# Fitting a minibinder to an HTH cro/C1-type protein

A tryptophan near the N-terminus, with its broad ring and hydrogen-bonding NH, was the most distinctive residue of the site on this target, an HTH cro/C1-type domain-containing protein. The binder was a helical miniprotein of 74 residues. All structures and effects on binding described here were computed, and none was tested by experiment.

Target sequence: MAKELSNTQKKEWAKTLYLKENLTQQEIADRVGVSRITVNRWIAEGKWEEQKVGLTLTREEQVSNLYRQVAEINRKIAEKPEGERFASTTEADILGKLSAAIRKMETDVGIADIISVQTKFIEFLRPVDLDKAKELTQLSDAFIKSLL

Starting binder: SEANEKLLGFVRVTFKLVVNIDELSDDEIDKLVDELLKLARELMASSEVTGKMKNAIADFLDDTMQKAANKLAQ

Predicted structure:
Amino acid sequence: MAKELSNTQKKEWAKTLYLKENLTQQEIADRVGVSRITVNRWIAEGKWEEQKVGLTLTREEQVSNLYRQVAEINRKIAEKPEGERFASTTEADILGKLSAAIRKMETDVGIADIISVQTKFIEFLRPVDLDKAKELTQLSDAFIKSLL
Amino acid sequence: SEANEKLLGFVRVTFKLVVNIDELSDDEIDKLVDELLKLARELMASSEVTGKMKNAIADFLDDTMQKAANKLAQ
Repeated sequence: MAKELSNTQKKEWAKTLYLKENLTQQEIADRVGVSRITVNRWIAEGKWEEQKVGLTLTREEQVSNLYRQVAEINRKIAEKPEGERFASTTEADILGKLSAAIRKMETDVGIADIISVQTKFIEFLRPVDLDKAKELTQLSDAFIKSLL
Repeated sequence: SEANEKLLGFVRVTFKLVVNIDELSDDEIDKLVDELLKLARELMASSEVTGKMKNAIADFLDDTMQKAANKLAQ
């Protein structure tokens, strides 16, 4: 008999795809190698729709909310009388804290893009020269650690 | 950050699986797949991970799982 991924492994794979945008149950079923009926049953049993809804506030939405607060504060400053259109001490403090929070959140996820590019290069290199791909993997791991 | 540490782990497991796929036993593939799926689940559930990054994680997982499934079927 041909070996394959376990049903538990397929289920976890399907769950990740379900939580991702823009995939139908049939598309998930085709990718994972099960029936659409099985995917539908998994969604119901695991309450995956409830989990998907519970992820409505992503970091991207949180950053967007912070940017909107900055814009609102700046709009209020611009509405002040001519000659007075500068941030108060309180407004400047809030803007500074919001800017710092935005920078921290954006910096924390920027490493993912670096890893994405390195992963694609390693995949390209593997069929060309496996020994070099293995060496690059070790160097890439060391480089990523140096960024943390 | 906690999200970056989990992402590093996800990448490390992905690298091990993809680079060594032809040399790994079925048992080693199963263990790496289990760890990969655990890390992906944690990253997809994280409020610290953007939707853009969640989409990238899902794409990498999908590609890697297909490679693992194909190897096991050999």

A script chose the substitutions, all of them in the binder. Each mutant was built on the best design up to that point, the current lead, and compared with it.

## The middle of helix 1 and the length of helix 3

The M65Y mutant was assessed, and the predicted verdict was detrimental. Neither the starting design nor this mutant settled into a reliable pose, so contacts could not explain the effect of exchanging a flexible methionine in helix 3 for a rigid ring. The starting design remained the lead.

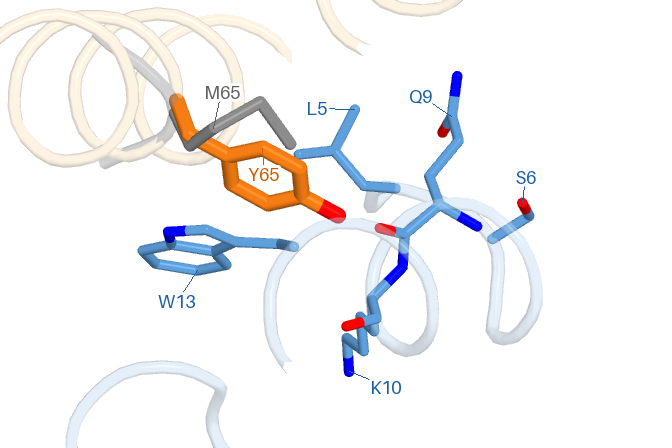
M65Y is shown near target L5, Q9 and W13, with the old side chain in gray, the new one in orange and target residues in blue. These views use one predicted model apiece and draw its polar contacts as dashes; some don't hold up in repeat predictions, and the text doesn't count them.

Once V19D was in the sequence, predicted affinity was essentially unchanged. The new aspartate in helix 1 formed a salt bridge with target R126, but the valine had no dependable pose for comparison. A plausible charge pair did not by itself make a better design, and it was not kept.

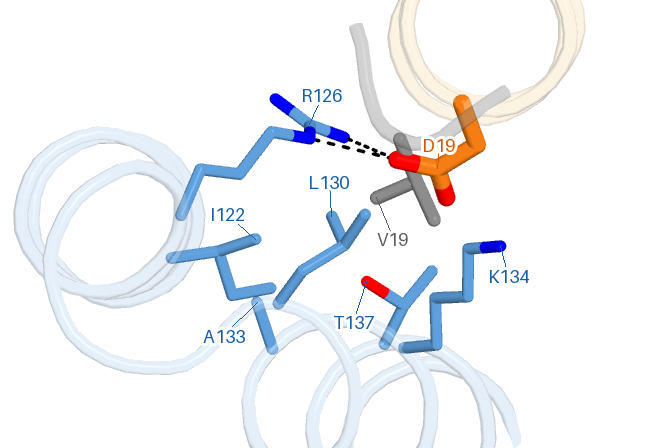
V19D is shown with target I122, R126, A133 and K134.

Set against the current lead, I21A roughly matched it in predicted binding. The alanine, also in helix 1, made no lasting contact with the target, and the isoleucine's placement had been uncertain. Nothing suggested that the target depended on this side chain, and I21 stayed.

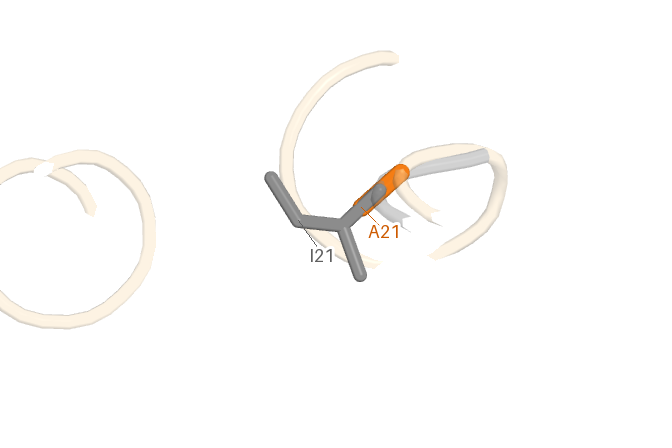
I21A is shown with the old binder laid onto the new pose and no target residue close enough to draw.

The predicted affinity conferred by N20Y/D59Y/A73G far exceeded that of the current lead. Where the start had been poorly placed, binder Y20 now rested against target K134, a sensible pairing because an aromatic ring can lie along a lysine's hydrocarbon stem. Binder Y59 found no consistent partner, and G73, in the terminal loop, only grazed target K3. No substitution was tested alone, so the credit could not be divided. All three were carried forward in the new lead.

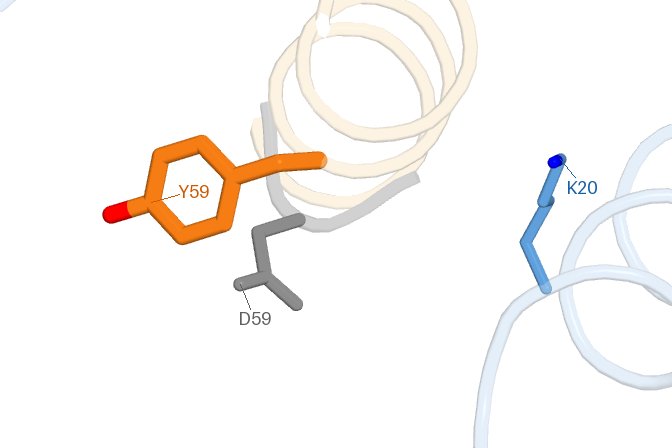
D59Y, one of the three substitutions, is shown with target K20.

## The target's N-terminus and the surface around I115

Evaluation of D27E returned an unfavorable prediction. In helix 2, binder D27 had brushed target M1 and A2, whereas the longer glutamate held no steady contact. Such faint interactions offered little explanation for the decline, and the aspartate was retained.

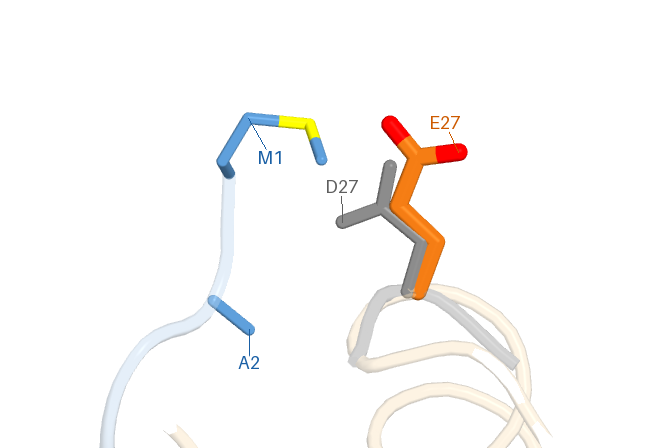
D27E is shown beside target M1 and A2.

With L72I in place, modeled affinity was much lower. Binder L72, in the terminal loop, had lain against target E4 and L5. Isoleucine lay against K3 and E4 instead, while binder A69 picked up target W13. Isoleucine branches closer to the backbone, and this shape may have cost it the hydrophobic contact with L5. Leucine stayed.

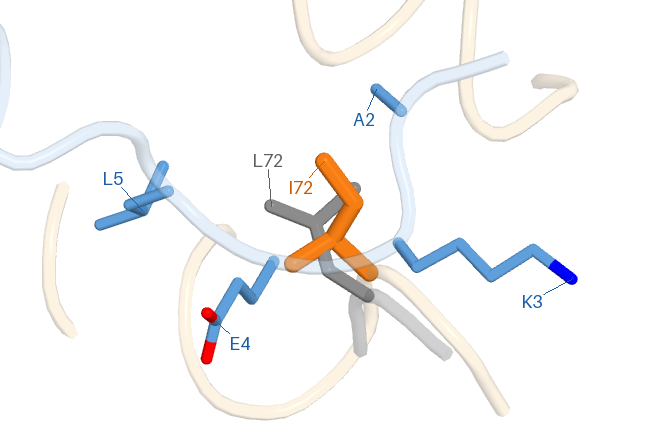
L72I is shown with target A2, K3, E4 and L5.

D34G stood about level with the current lead in the predictions. Binder D34, in helix 2, had hydrogen-bonded to target Q9, which glycine scarcely reached, and binder V33 also lost its contact with target L5. These interactions appeared dispensable, perhaps because an exposed hydrogen bond gains little over bonding to water. The lead did not change.

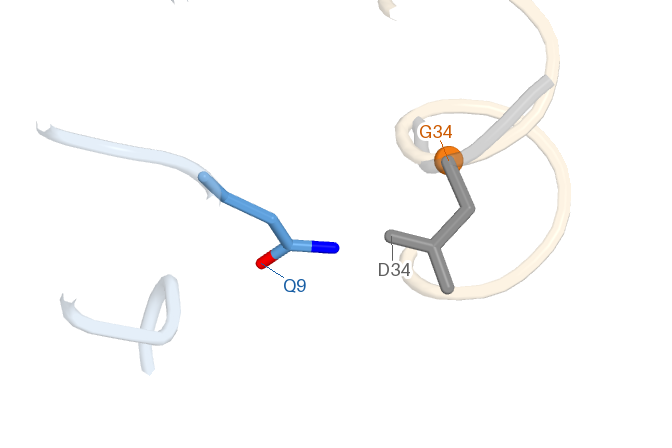
D34G is shown next to target Q9.

The computed affinity of F60Y trailed that of the current lead. Binder F60, in helix 3, had packed against target I115, S116 and T119. Tyrosine added hydrogen bonds to the side chain and backbone of S116 but gave up I115, and binder F15 lost target S140 and I144. Accommodating the hydroxyl seemed to cost more in nonpolar packing than the new bonds repaid, so phenylalanine was kept.

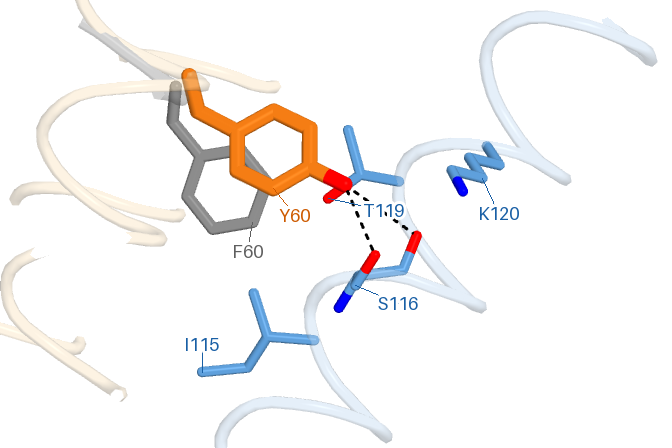
F60Y is shown among target I115, S116, T119 and K120.

The D30E/V49G/M53Y mutant was judged detrimental to predicted binding. Binder D30 had contacted target A2 and hydrogen-bonded to Q9, whereas glutamate only skimmed Q9. Loop position 49 had no stable partner with either residue. Binder M53 had fitted against target I111, A112 and I115, but tyrosine kept just a light touch on I111. Elsewhere, binder A69 gained target W13 and binder F60 lost T119. Losing the pliable methionine's fit was one plausible cause, though it was not isolated, and the set was dropped.

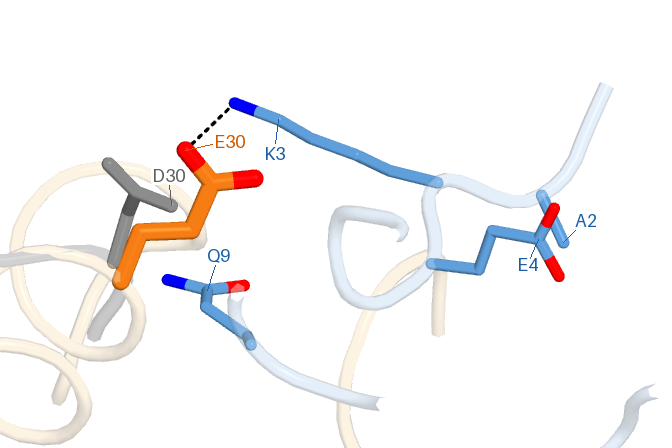
D30E, one of the three substitutions, is shown with target A2, K3, E4 and Q9.

## The patch around target R59

After K52Y entered the sequence, expected affinity was higher. Binder K52, in helix 3, had touched target V109 and formed a salt bridge with D113. Tyrosine surrendered that bridge but spread across R59, M105, D108 and V109, and its broader surface probably suited this mix of hydrophobic groups and side-chain stems.

Contacts shifted farther away too. Binder V19 gained target I122 and A133, and the backbone of binder D30 bonded to Q9. Binder L7 left target I115, and binder V18 and V19 lost backbone hydrogen bonds to R126. This mutant became the lead.

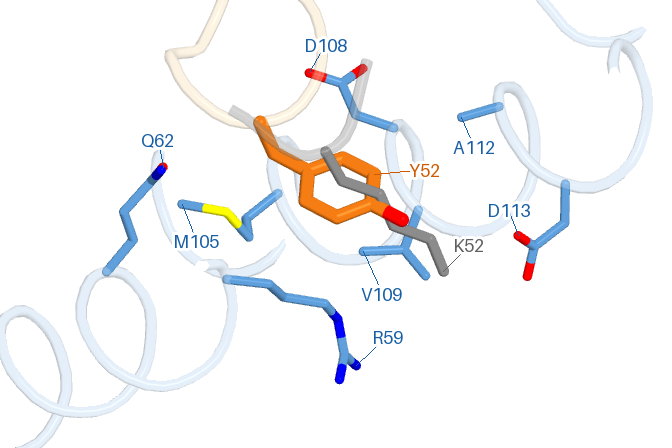
K52Y is shown with target R59, M105, D108, V109 and D113.

Compared with the current lead, N55S was predicted to outperform it. Binder N55 had hydrogen-bonded to target K20, while the shorter serine bonded to Q62 and nestled against R59. Binder Y52 also reached target V63, and binder A56 met R59. A smaller polar residue may have let this stretch of helix 3 sit more snugly. S55 was carried forward.

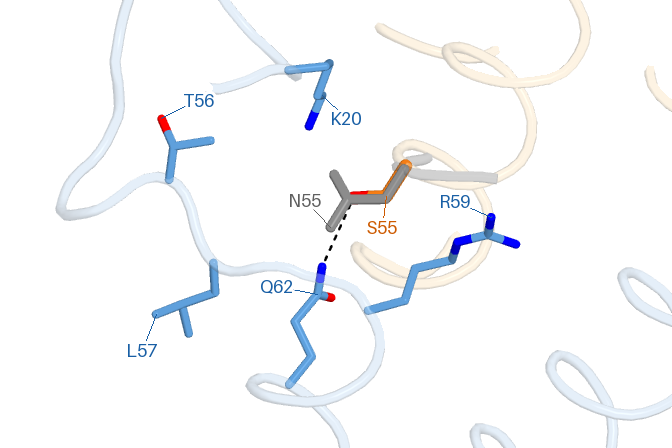
N55S is shown with target K20, R59 and Q62.

The affinity modeled for Y52A fell far below that of the current lead. The tyrosine had covered target R59, V63, M105, D108 and V109, with its backbone bonded to Q62, and alanine sustained none of this. Binder S55 lost both R59 and Q62, and binder F15 lost target Q118. Together with the lysine comparison, this suggested that the large ring anchored its whole neighborhood. Y52 remained.

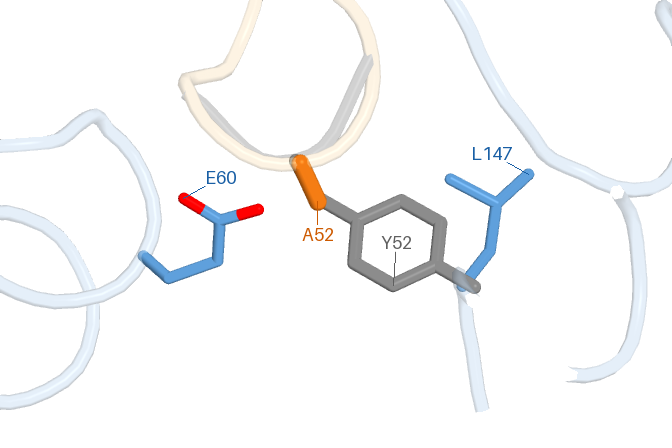
Y52A is shown with the old binder laid onto the new pose, alongside target E60 and L147.

When A56D was assessed, the predicted verdict was strongly detrimental. Binder A56 had sat against target R59. Aspartate did not pair with that arginine, and instead lay against A112, near the like charge of D113. Binder L7, M53 and F60 gained contacts, but binder F15 lost target Q118 and binder V19 lost I122 and A133. Charge repulsion and aspartate's weaker preference for helices could both have contributed. The substitution was rejected.

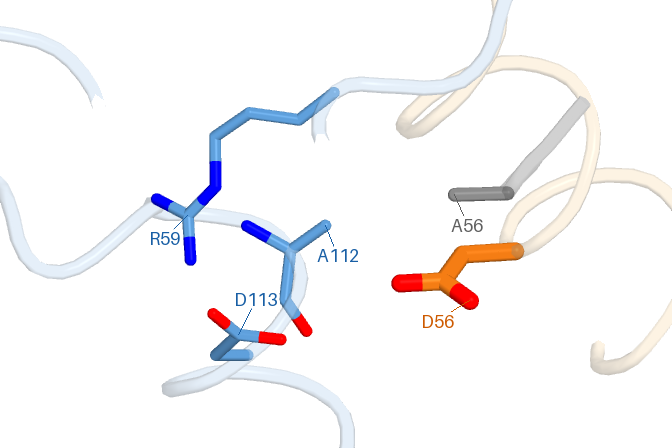
A56D is shown with target R59, A112 and D113.

## Across the three binder helices

Once D26V/L61F/K67R was introduced, predicted affinity was lower. Valine at binder position 26 lost the aspartate's contact with target A2. Phenylalanine at 61 kept the leucine's contact with target T16 and added W13, while arginine at 67 preserved the salt bridge with target E123. Binder D27 and D30 also let go of A2, although binder D63 escaped a like-charge approach to E123. A looser hold on the target's N-terminus may have outweighed the gains, but no single substitution could be blamed, and none was kept.

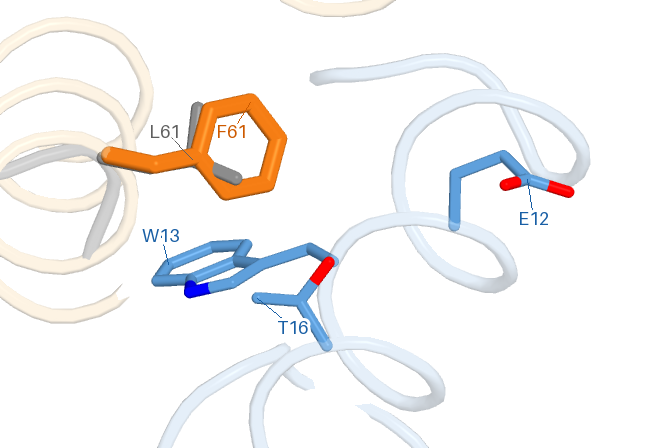
L61F, one of the three substitutions, is shown with target E12, W13 and T16.

Weighed against the current lead, D27L about equaled it in computed binding. In this lead, binder D27 touched target M1 and hydrogen-bonded to the backbone of A2, while leucine merely brushed A2. Both leucine and the earlier glutamate had weakened contact here, yet only glutamate was penalized, so contacts did not account for the results at this position. D27 stayed.

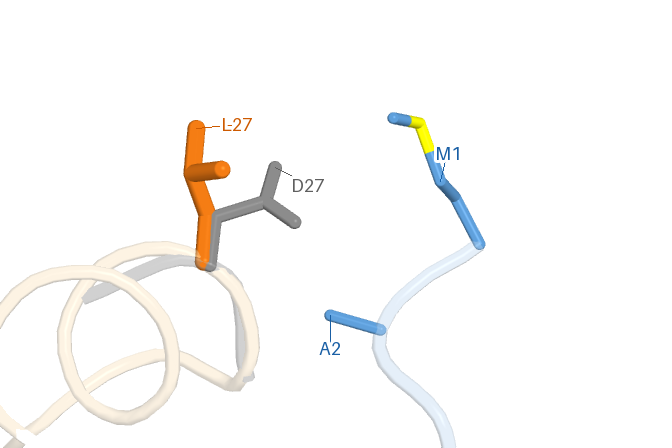
D27L is shown beside target M1 and A2.

The affinity expected from N4Q/F15Y/A56G lagged far behind that of the current lead. Glutamine at binder position 4 kept the asparagine's contact with target L148. Binder F15, in helix 1, had packed among target Q118, T119, I122, T137, S140 and I144. Tyrosine hydrogen-bonded to Q118 and T119 but lost I144. Glycine at 56 lost target R59.

Elsewhere, binder T50, Y52 and M53 made new contacts around target D108 to D113, while binder V18, V19 and D27 each lost an interaction. This mutant alone could not show which substitution was responsible, and it was set aside.

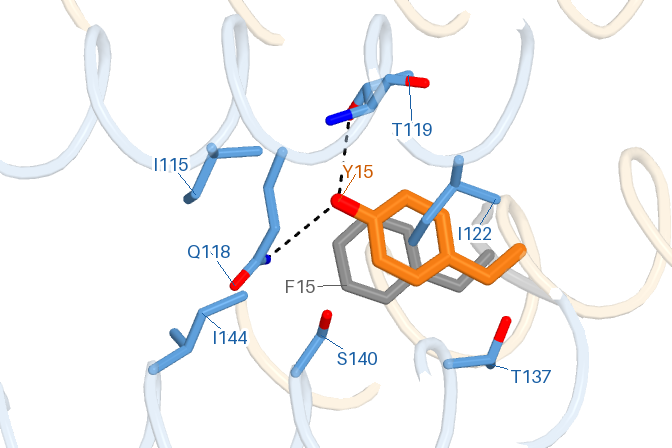
F15Y, one of the three substitutions, is shown with target Q118, T119, I122, T137, S140 and I144.

For R12N, the predicted effect was severely detrimental. Binder R12, in helix 1, had lain along target D141 and formed a salt bridge with it, despite the nearby positive charge of K145. The short, neutral asparagine hardly reached D141. Binder F15 also lost target Q118 and S140, and binder V19 lost A133, though binder M53 gained A112. Arginine's reach and charge probably helped hold helix 1 in place, and it was retained.

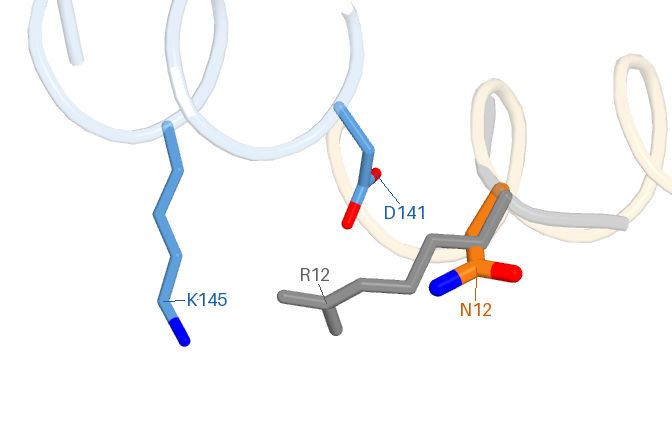
R12N is shown with target D141 and K145.

With A56G as the only substitution, modeled affinity was much lower. Glycine lost the alanine's contact with target R59. Binder Y52 shifted from target Q62 and V63 toward A112 and D113, binder T50 gained D108, and binder F15 lost Q118. Since both glycine and aspartate fared badly, this position seemed to need a small, nonpolar residue that favors a helix. A56G was enough to cause a large loss, which left the individual effects of N4Q and F15Y unresolved. Alanine stayed.

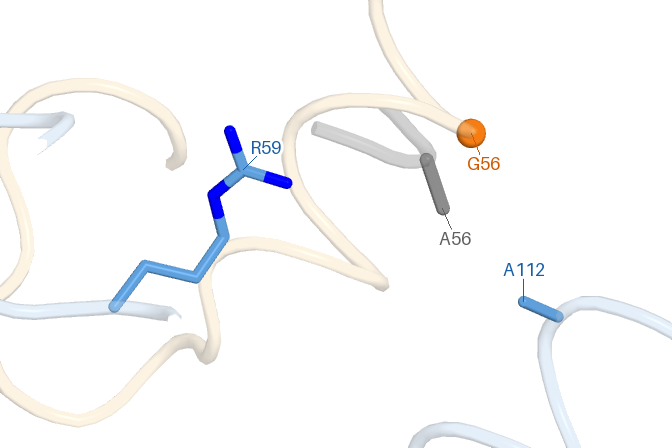
A56G is shown with target R59 and A112.

## The whole interface

The best design carried N20Y/K52Y/N55S/D59Y/A73G. It was predicted to bind far better than the start, and its modeled interface was confident.

Final binder: SEANEKLLGFVRVTFKLVVYIDELSDDEIDKLVDELLKLARELMASSEVTGYMKSAIAYFLDDTMQKAANKLGQ

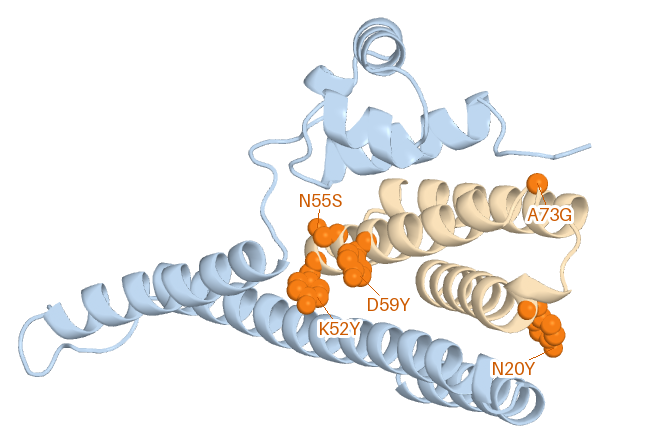
The final complex is shown with the target in pale blue, the binder in pale orange and the side chains that differ from the start as orange spheres.

The predictions favored a compact cluster on binder helix 3: a large aromatic residue at 52 over target R59, V63, M105 and V109, a small hydrogen-bonding serine at 55 beside Q62, and alanine at 56 against R59. They also favored phenylalanine at binder position 60 against target I115, a long, positive arginine at 12 opposite D141, and leucine at 72 against L5.

Other positions had less direct support. In the final model, binder F15 and V19 supplied hydrophobic packing around target I122 and T137, binder M53 met I111, and binder D62, M65, Q66 and A69 surrounded W13. Binder Y20, Y59 and G73 were supported only as a set, while positions 21 and 34 tolerated smaller residues in the backgrounds tested.

The predictions argued against cutting back binder Y52 or R12, placing glycine or aspartate at 56, moving the side-chain branch at 72, or adding a hydroxyl at 60. Overall, they favored well-fitted packing supported by a well-placed salt bridge, and did not reward new polar contacts that displaced that packing.